The binder covered one face of the copper chaperone CopZ from Gammaproteobacteria, formed by a helix, the neighbouring strand and the loop between them. It was an antibody Fv, numbered here sequentially along each chain. All structures and changes in binding came from computational prediction, and none was measured in the laboratory.

Target sequence: MSSLQFNVQQMTCNNCVKHVTEALMAVAGVTDVQVSLEDSKVTVAGSADSAALISALDAAGYPAAAAGAHAGHTTCCGGCS

Starting design: VH: QVQLVQSGAEVKKPGSSVKVSCKASGGSFGGSKVSWVRQAPGQGLEWMGWINPVLGLINYAQKFQGRVIITADESSNTAYMELNSLKSEDTAVYYCAKHELILERGIGYTAVYVMDIWGQGTMVTVSS VL: DIVLTQTPLSLPVSLGDQASISCRSSQSLVNSSGNNLLHWYLQKPGQSPKLLIYKASDRFSGVPDRFSGSGSGTDFTLKISRVEAEDLGVYFCSQGLDNSVYTFGAGTKLELK

Folding the sequences together gives this model.
Amino acid sequence: MSSLQFNVQQMTCNNCVKHVTEALMAVAGVTDVQVSLEDSKVTVAGSADSAALISALDAAGYPAAAAGAHAGHTTCCGGCS
Amino acid sequence: QVQLVQSGAEVKKPGSSVKVSCKASGGSFGGSKVSWVRQAPGQGLEWMGWINPVLGLINYAQKFQGRVIITADESSNTAYMELNSLKSEDTAVYYCAKHELILERGIGYTAVYVMDIWGQGTMVTVSS
Amino acid sequence: DIVLTQTPLSLPVSLGDQASISCRSSQSLVNSSGNNLLHWYLQKPGQSPKLLIYKASDRFSGVPDRFSGSGSGTDFTLKISRVEAEDLGVYFCSQGLDNSVYTFGAGTKLELK
């Protein structure tokens, strides 16, 4: 399975990286986590759902959103806003 | 530093059950997995399963599925392993081990979990 | 399940010898980050296992530099450059590649001739 990438807020130090990693690795189906503190991004390998990962990060105090993708289906009506 | 202190040795009859405790002292389990690993006399290490006490998530090795029950009491910092329908081949030392995250800086951060902190072991002898 | 095959199962040595222990995995232990998730433990007589090497080649804190690990993918080696009495015991390789199921090799007993 491919990986998912997220922009993660509030991640400012090594201890934050540890907490983010622990929160993500606890989600069923997660096999690996890579964290870029400089880019405020995480990459998650495995089969876990994006929503479950965002929820785990949020519960741990690290609001997150899918990286590099606009949720295209949220505007699936061809330019409605 | 966290230490894992296990309950004392037990002698059991075939067909009975055993429940071994593993208490975190000088700290807590945190959000870490706690594994149970056994070692029959003169044999190697055999992973039985783990629990994440904070999240209540559990996974069992397939060999023990249906016979092992792993639980935790977060308020007392104690994990438990119960093995049912004991047989003589279940005679072993049973260890609990806390997983530890090792963070390493490279291109970004990468993380490796290892079983770093082990309890002293609990001898369970199954004999008629 | 990933099977780890250790050779030899028993390794008689004299103090001061170099020792070499092999661990072969039934499938690659490289994770998505490119790390080899193969770890080595030592269990001294009467003691719980203790971590020696993680990620195939990284020494854990306090482990003497006479211990070295190498290898990648499916084939891994632990070497002891000069065996000391405190090194005697059983060495296990271990893996947890999927963060869910964990396995150990059968162990290699390092013992005096």

Binder residues are marked VH or VL, and unmarked residues belong to the target. In the starting model, CDR-H3 lay across the helix, with VH L101 against K18 and T21, VH L103 against V17 and K18, and VH Y113 against M25. VH Y109 bridged helix and strand, while VH L55 in CDR-H2 met A26. In CDR-L1, VL N31, VL S32 and VL S33 hydrogen-bonded to D32 on the strand. VL N99 in CDR-L3 bonded to the backbone of M25 and V30.

In the first candidate, incorporating VH L101→I/G108→F/Y109→R was predicted to reduce affinity sharply from that of the starting design. VH Y109 had hydrogen-bonded to N14, rested against V17 and V35, and paired its backbone with that of V35. Arginine may have filled this largely nonpolar site poorly, but the complex could not be modelled reliably and the three CDR-H3 mutations could not be separated.

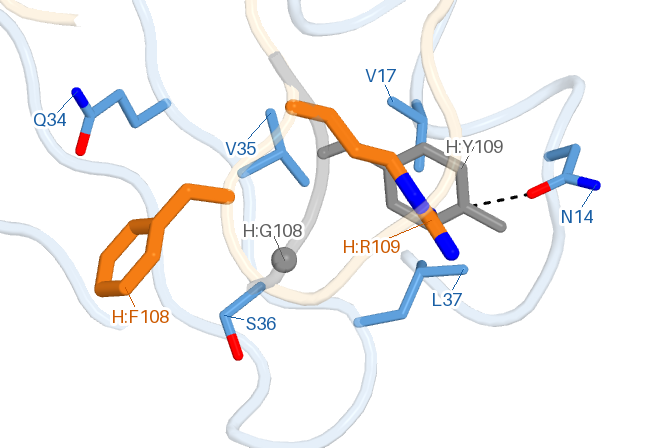
VH Y109→R and VH G108→F near N14, V17 and Q34 to L37, with old side chains gray, new ones orange and target residues blue. The close-ups each come from a single predicted structure, whose polar contacts are dashed; the text counts only contacts that most of the models share.

The next candidate, VH G108→M/VL N31→H/VL D98→R, was a large computed regression from the best design so far. VH G108 had only grazed V35 and S36, and VL D98 in CDR-L3 had lightly met V30 and T31. VL N31 had hydrogen-bonded to D32, a bond the bulkier histidine might not reproduce. No dependable binding mode emerged to test that explanation.

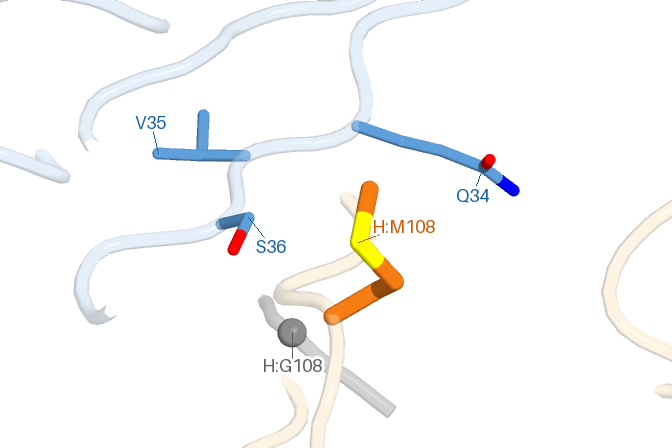
VH G108→M beside Q34, V35 and S36.

The predicted outcome of VH G108→M/Y109→H/A111→V was a severe loss of binding. Histidine offered less reach than the tyrosine that had extended to N14, and valine added bulk where VH A111 had skimmed T21, D32 and V33. Either could have unsettled CDR-H3, as could the methionine, but the placement of the binder was too uncertain to tell.

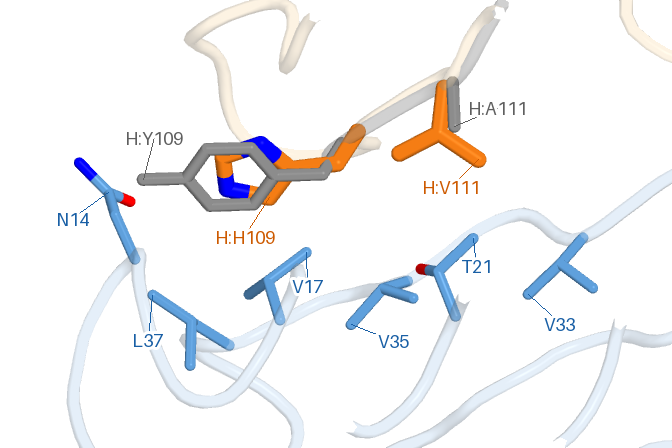
VH Y109→H and VH A111→V among N14, V17, T21, V33, V35 and L37.

With VH V54→L/I58→T, the binder was predicted to hold the target more tightly. Neither CDR-H2 position made a persistent contact with the target before or after mutation, so the contacts did not explain the gain. An indirect effect on loop shape was possible. Both mutations were carried forward in what became the best design so far.

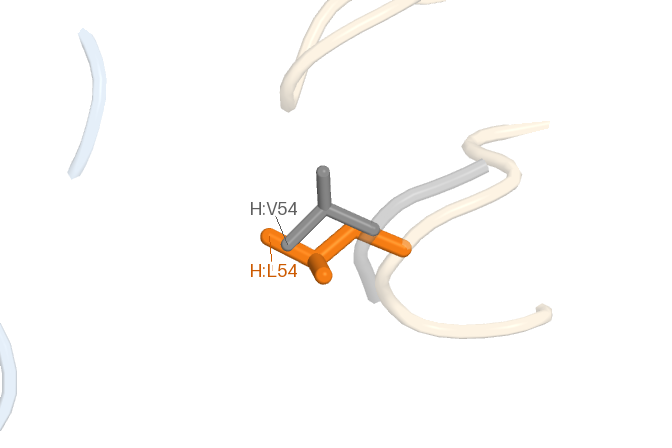
VH V54→L, with no target residue close enough to be drawn.

The VH L55→I/L103→R/Y109→R variant was expected to be far less able to bind. VH L55 had lain against A26, VH L103 against V17 and K18, and VH Y109 against N14, V17 and L37. The arginines put positive charge on largely nonpolar contacts, one of them beside the positive K18. This was a plausible cause, although the model settled on no clear arrangement.

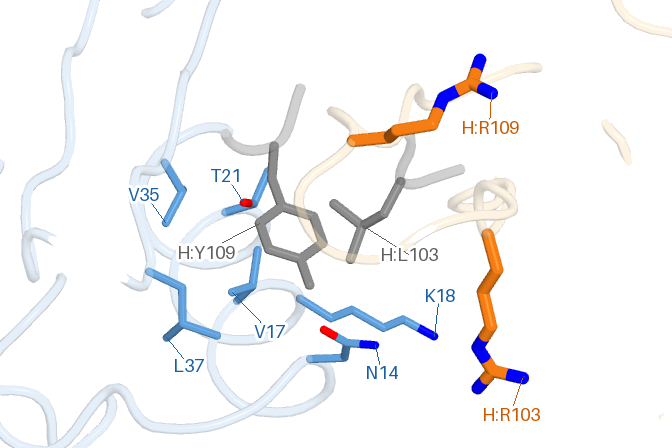
VH L103→R and VH Y109→R, laid onto the earlier design's pose, with N14, V17, K18, T21, V35 and L37.

Incorporating VL S33→N alone was predicted to lower affinity greatly. The serine had bonded to D32 through both its backbone and its hydroxyl while resting against Q34, and the asparagine variant could not be placed with confidence. Since asparagine also donates hydrogen bonds, polarity alone appeared insufficient at this position, and the short reach of serine probably mattered.

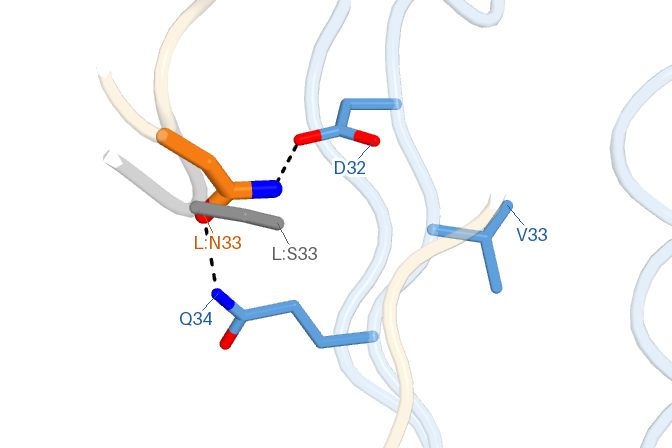
VL S33→N next to D32, V33 and Q34.

VL S33→P, at the same position, also represented a steep predicted decline from the best design so far. Proline has neither a hydroxyl nor a backbone NH, so it could not donate the hydrogen bonds that serine had offered D32. Its ring may also have distorted CDR-L1. No reliable model of the complex was obtained.

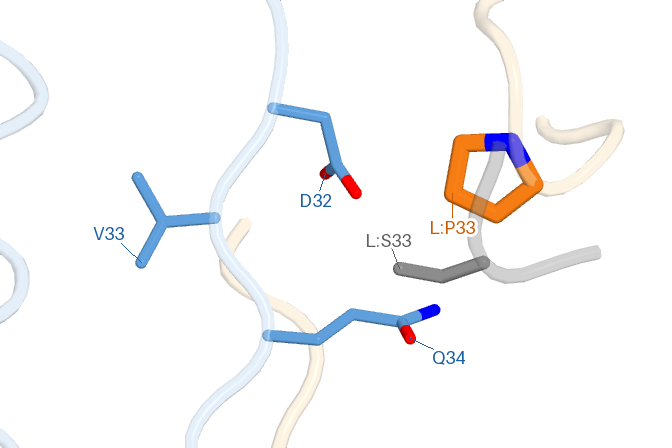
VL S33→P beside the strand residues D32, V33 and Q34.

The computed result of VH L103→F was a large loss of binding. Leucine had fitted against V17 and K18, whereas the phenylalanine variant had no well-defined position on the target. Because both side chains are hydrophobic, shape was the likelier cause, with a flat, rigid ring suiting this patch of helix less well than a branched aliphatic group.

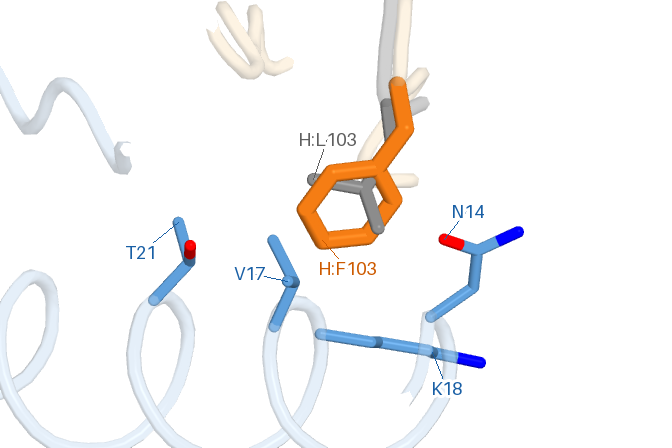
VH L103→F facing N14, V17, K18 and T21.

For VH L101→F, the prediction was much looser binding. Phenylalanine met K18, T21 and E22, just as leucine had in the best design so far, so the local contacts gave little explanation. Across the interface, however, VL S33 no longer rested against Q34. The larger ring may have shifted the binder on the helix at the expense of the strand contact.

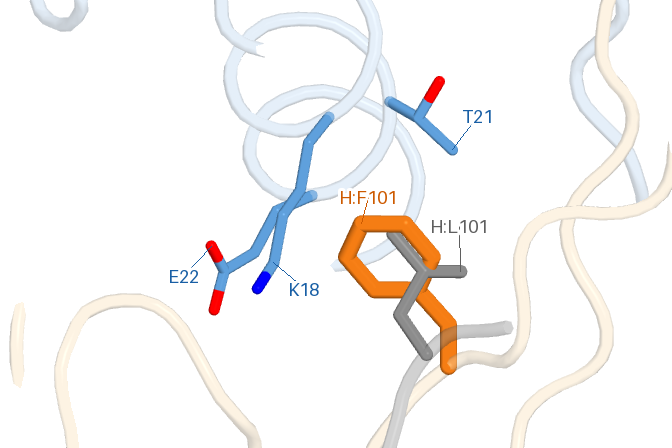
VH L101→F facing K18, T21 and E22.

VH A111→L was predicted to leave the binder much less able to engage the target. Alanine had made only glancing contact with T21, D32 and V33, where helix and strand run side by side. The leucine variant gave no trustworthy complex, which suggested that these light contacts marked a confined space with little room for a larger side chain.

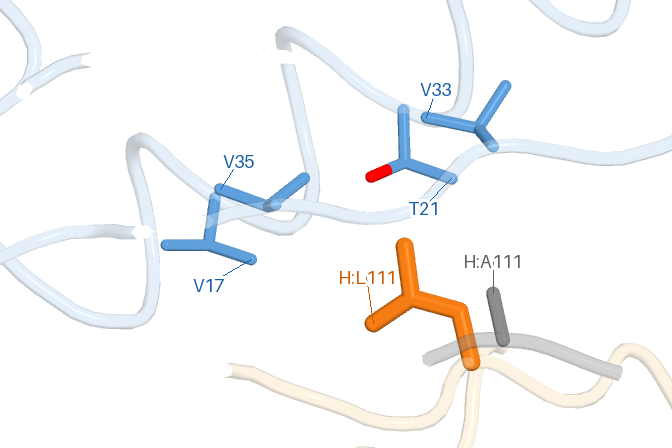
VH A111→L near V17, T21, V33 and V35.

Introducing VH L103→A was expected to weaken binding substantially. The contacts of leucine with V17 and K18 disappeared, and alanine formed no lasting ones in their place. Together with the phenylalanine result, this implied that the site needed enough nonpolar bulk to reach the helix, in a shape close to that of leucine.

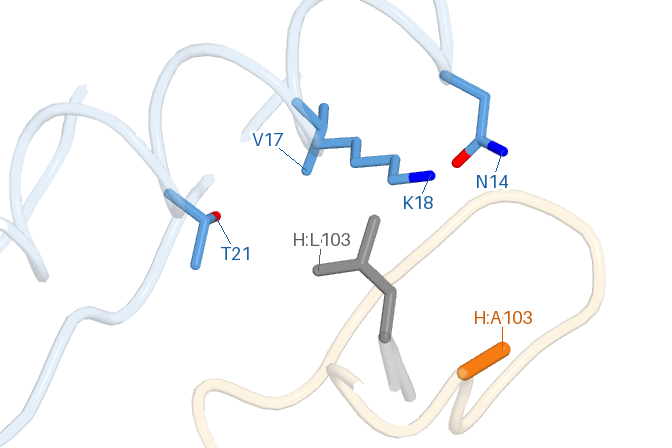
VH L103→A opposite N14, V17, K18 and T21.

The candidate VH L103→Y/VL S32→K/VL S33→L fell far below the best design so far in predicted binding. It put a ring in place of the leucine against V17 and K18 and removed both serine hydroxyls that had bonded to D32. Lysine could in principle have paired with D32, but no credible bound arrangement was found, and the individual contributions remained unknown.

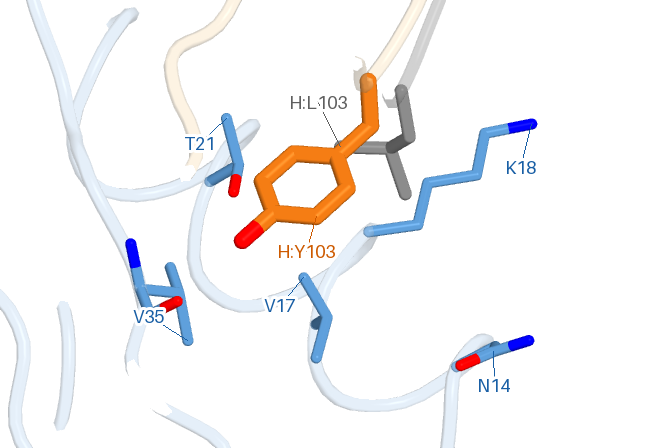
VH L103→Y, laid onto the earlier design's pose, with N14, V17, K18, T21 and V35.

The modelled consequence of VH E100→L/VH G108→S/VL S33→V was a major loss of binding. VH E100 had been in marginal contact with K18, and VH G108 with V35. Leucine removed a negative charge near the lysine, and valine removed the hydroxyl that bonded to D32. The latter fitted the earlier VL S33 results, but the complex was too uncertain to assign a cause.

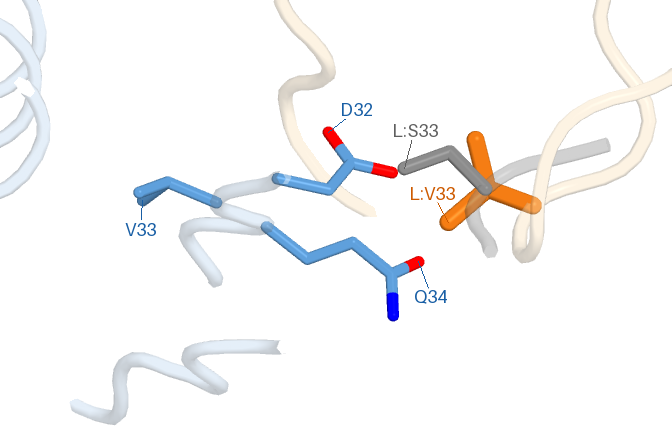
VL S33→V alongside D32, V33 and Q34.

With VH L55→R/L101→T/Y113→L, tighter binding was predicted. VH T101 gave up the contacts of leucine with K18 and T21 but hydrogen-bonded to E22, a natural partner for a hydroxyl. VH L113 kept the nonpolar contact with M25, while VH R55 only brushed A23, A26 and A56, where leucine had sat against A26. VL S33 also gained a hydrogen bond to Q34. The new polar contacts may have helped, although no mutation was tested alone. All three were carried forward in the best design so far.

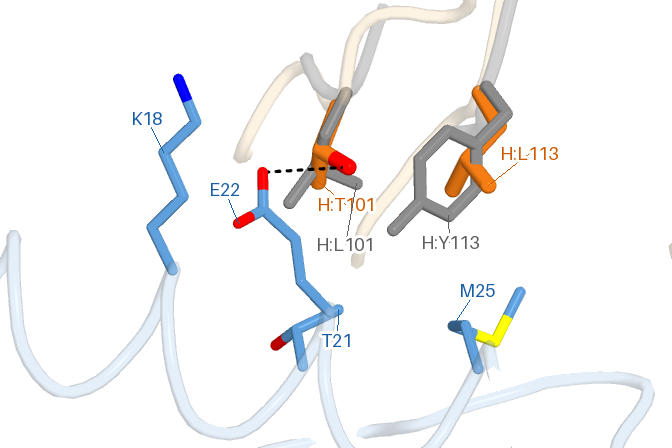
VH L101→T and VH Y113→L along K18, T21, E22 and M25.

The VH L103→F/VH G108→K/VL S32→D variant was expected to bind far less well. Phenylalanine reached T21 as well as V17 and K18, and lysine only grazed Q34 and V35. VL D32 lay against A45 and lacked the serine's hydrogen bond to target D32, plausibly because the two carboxylates repelled each other. A salt bridge between VH E100 and K18, present in the best design so far, was also lost, as was the close fit of VH T101 against E22.

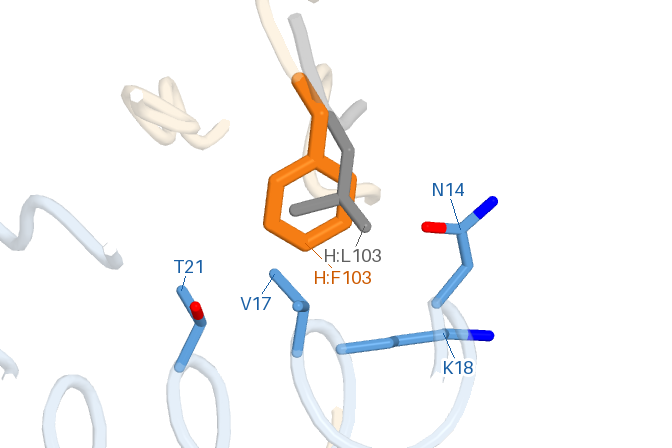
VH L103→F with the helix residues N14, V17, K18 and T21.

Incorporating VH G108→T was predicted to boost affinity. Where glycine had scarcely met V35, threonine lay against V35 and S36 and hydrogen-bonded to Q34. Its small, branched side chain with a hydroxyl apparently suited the exposed strand. Phenylalanine, methionine, serine and lysine had appeared here only alongside other mutations, so their own effects were unresolved. VH T108 was retained in the best design so far.

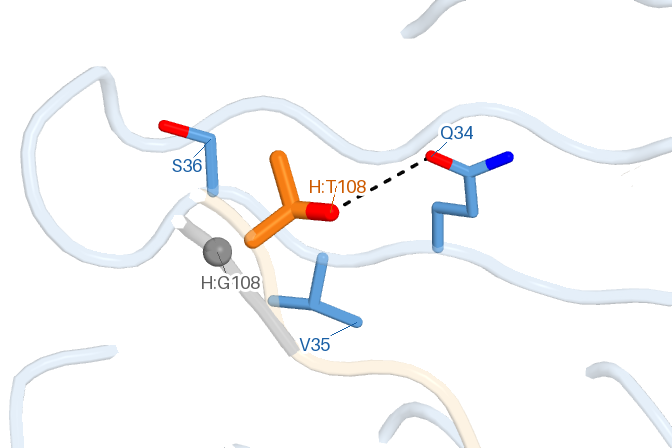
VH G108→T beside Q34, V35 and S36.

VH T101→G was a large predicted step back from the best design so far. Glycine bonded to E22 through its backbone but lost the side-chain contact. VH S32 gained a hydrogen bond to E22, VH K33 met A26, and VH N52 bonded to the A26 backbone. Meanwhile, VH T108 lost its contacts with Q34 and V35, and VH Y109 lost L37. The binder seemed to have shifted toward the helix, with the new contacts failing to compensate for those lost along the strand.

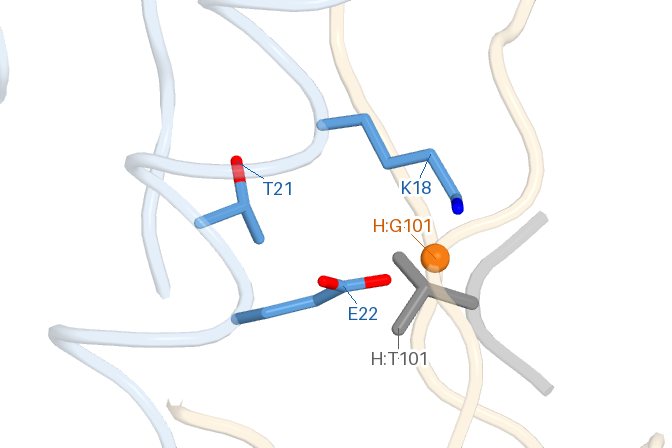
VH T101→G near K18, T21 and E22.

The best design overall carried VH V54→L/L55→R/I58→T/L101→T/G108→T/Y113→L with VL unchanged. It was predicted to bind far better than the starting design, and its interface was modelled with confidence.

Final design: VH: QVQLVQSGAEVKKPGSSVKVSCKASGGSFGGSKVSWVRQAPGQGLEWMGWINPLRGLTNYAQKFQGRVIITADESSNTAYMELNSLKSEDTAVYYCAKHETILERGITYTAVLVMDIWGQGTMVTVSS VL: DIVLTQTPLSLPVSLGDQASISCRSSQSLVNSSGNNLLHWYLQKPGQSPKLLIYKASDRFSGVPDRFSGSGSGTDFTLKISRVEAEDLGVYFCSQGLDNSVYTFGAGTKLELK

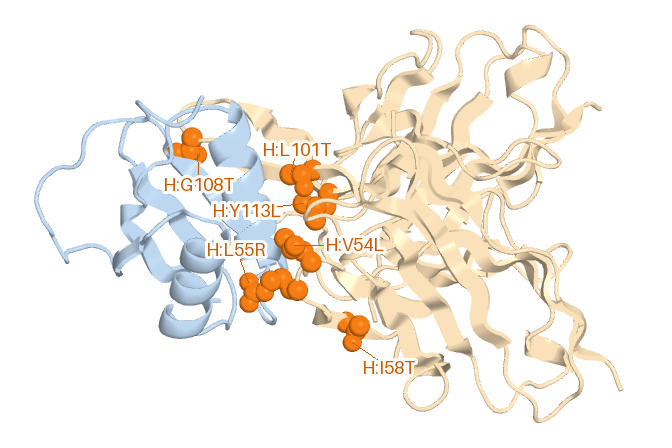
The whole final complex, with the target pale blue, the binder pale orange and side chains that differ from the start as orange spheres.

Overall, the predictions favored a binder that held the helix and strand together with closely fitted side chains. On the helix, they favored leucine at VH 103 against V17 and K18, glutamate at VH 100 opposite K18, and threonine at VH 101 to bond with E22. A nonpolar residue at VH 113 covered M25, with both tyrosine and leucine making that contact. Along the strand, the preferred arrangement had threonine at VH 108 bonding to Q34, and tyrosine at VH 109 linking N14, V17 and L37 while pairing with the V35 backbone. The small hydroxyl side chains of VL S32 and VL S33 served D32, and VL N99, never varied, bonded to the backbone of M25 and V30.

Single mutations argued against phenylalanine at VH 101 or VH 103, trimming those positions to glycine and alanine respectively, enlarging VH A111 to leucine, and putting asparagine or proline at VL 33. Combined mutations cautioned less directly against replacing VH Y109 or placing a like charge next to K18 or D32. Added contacts were not enough for better predicted binding when established ones were lost elsewhere.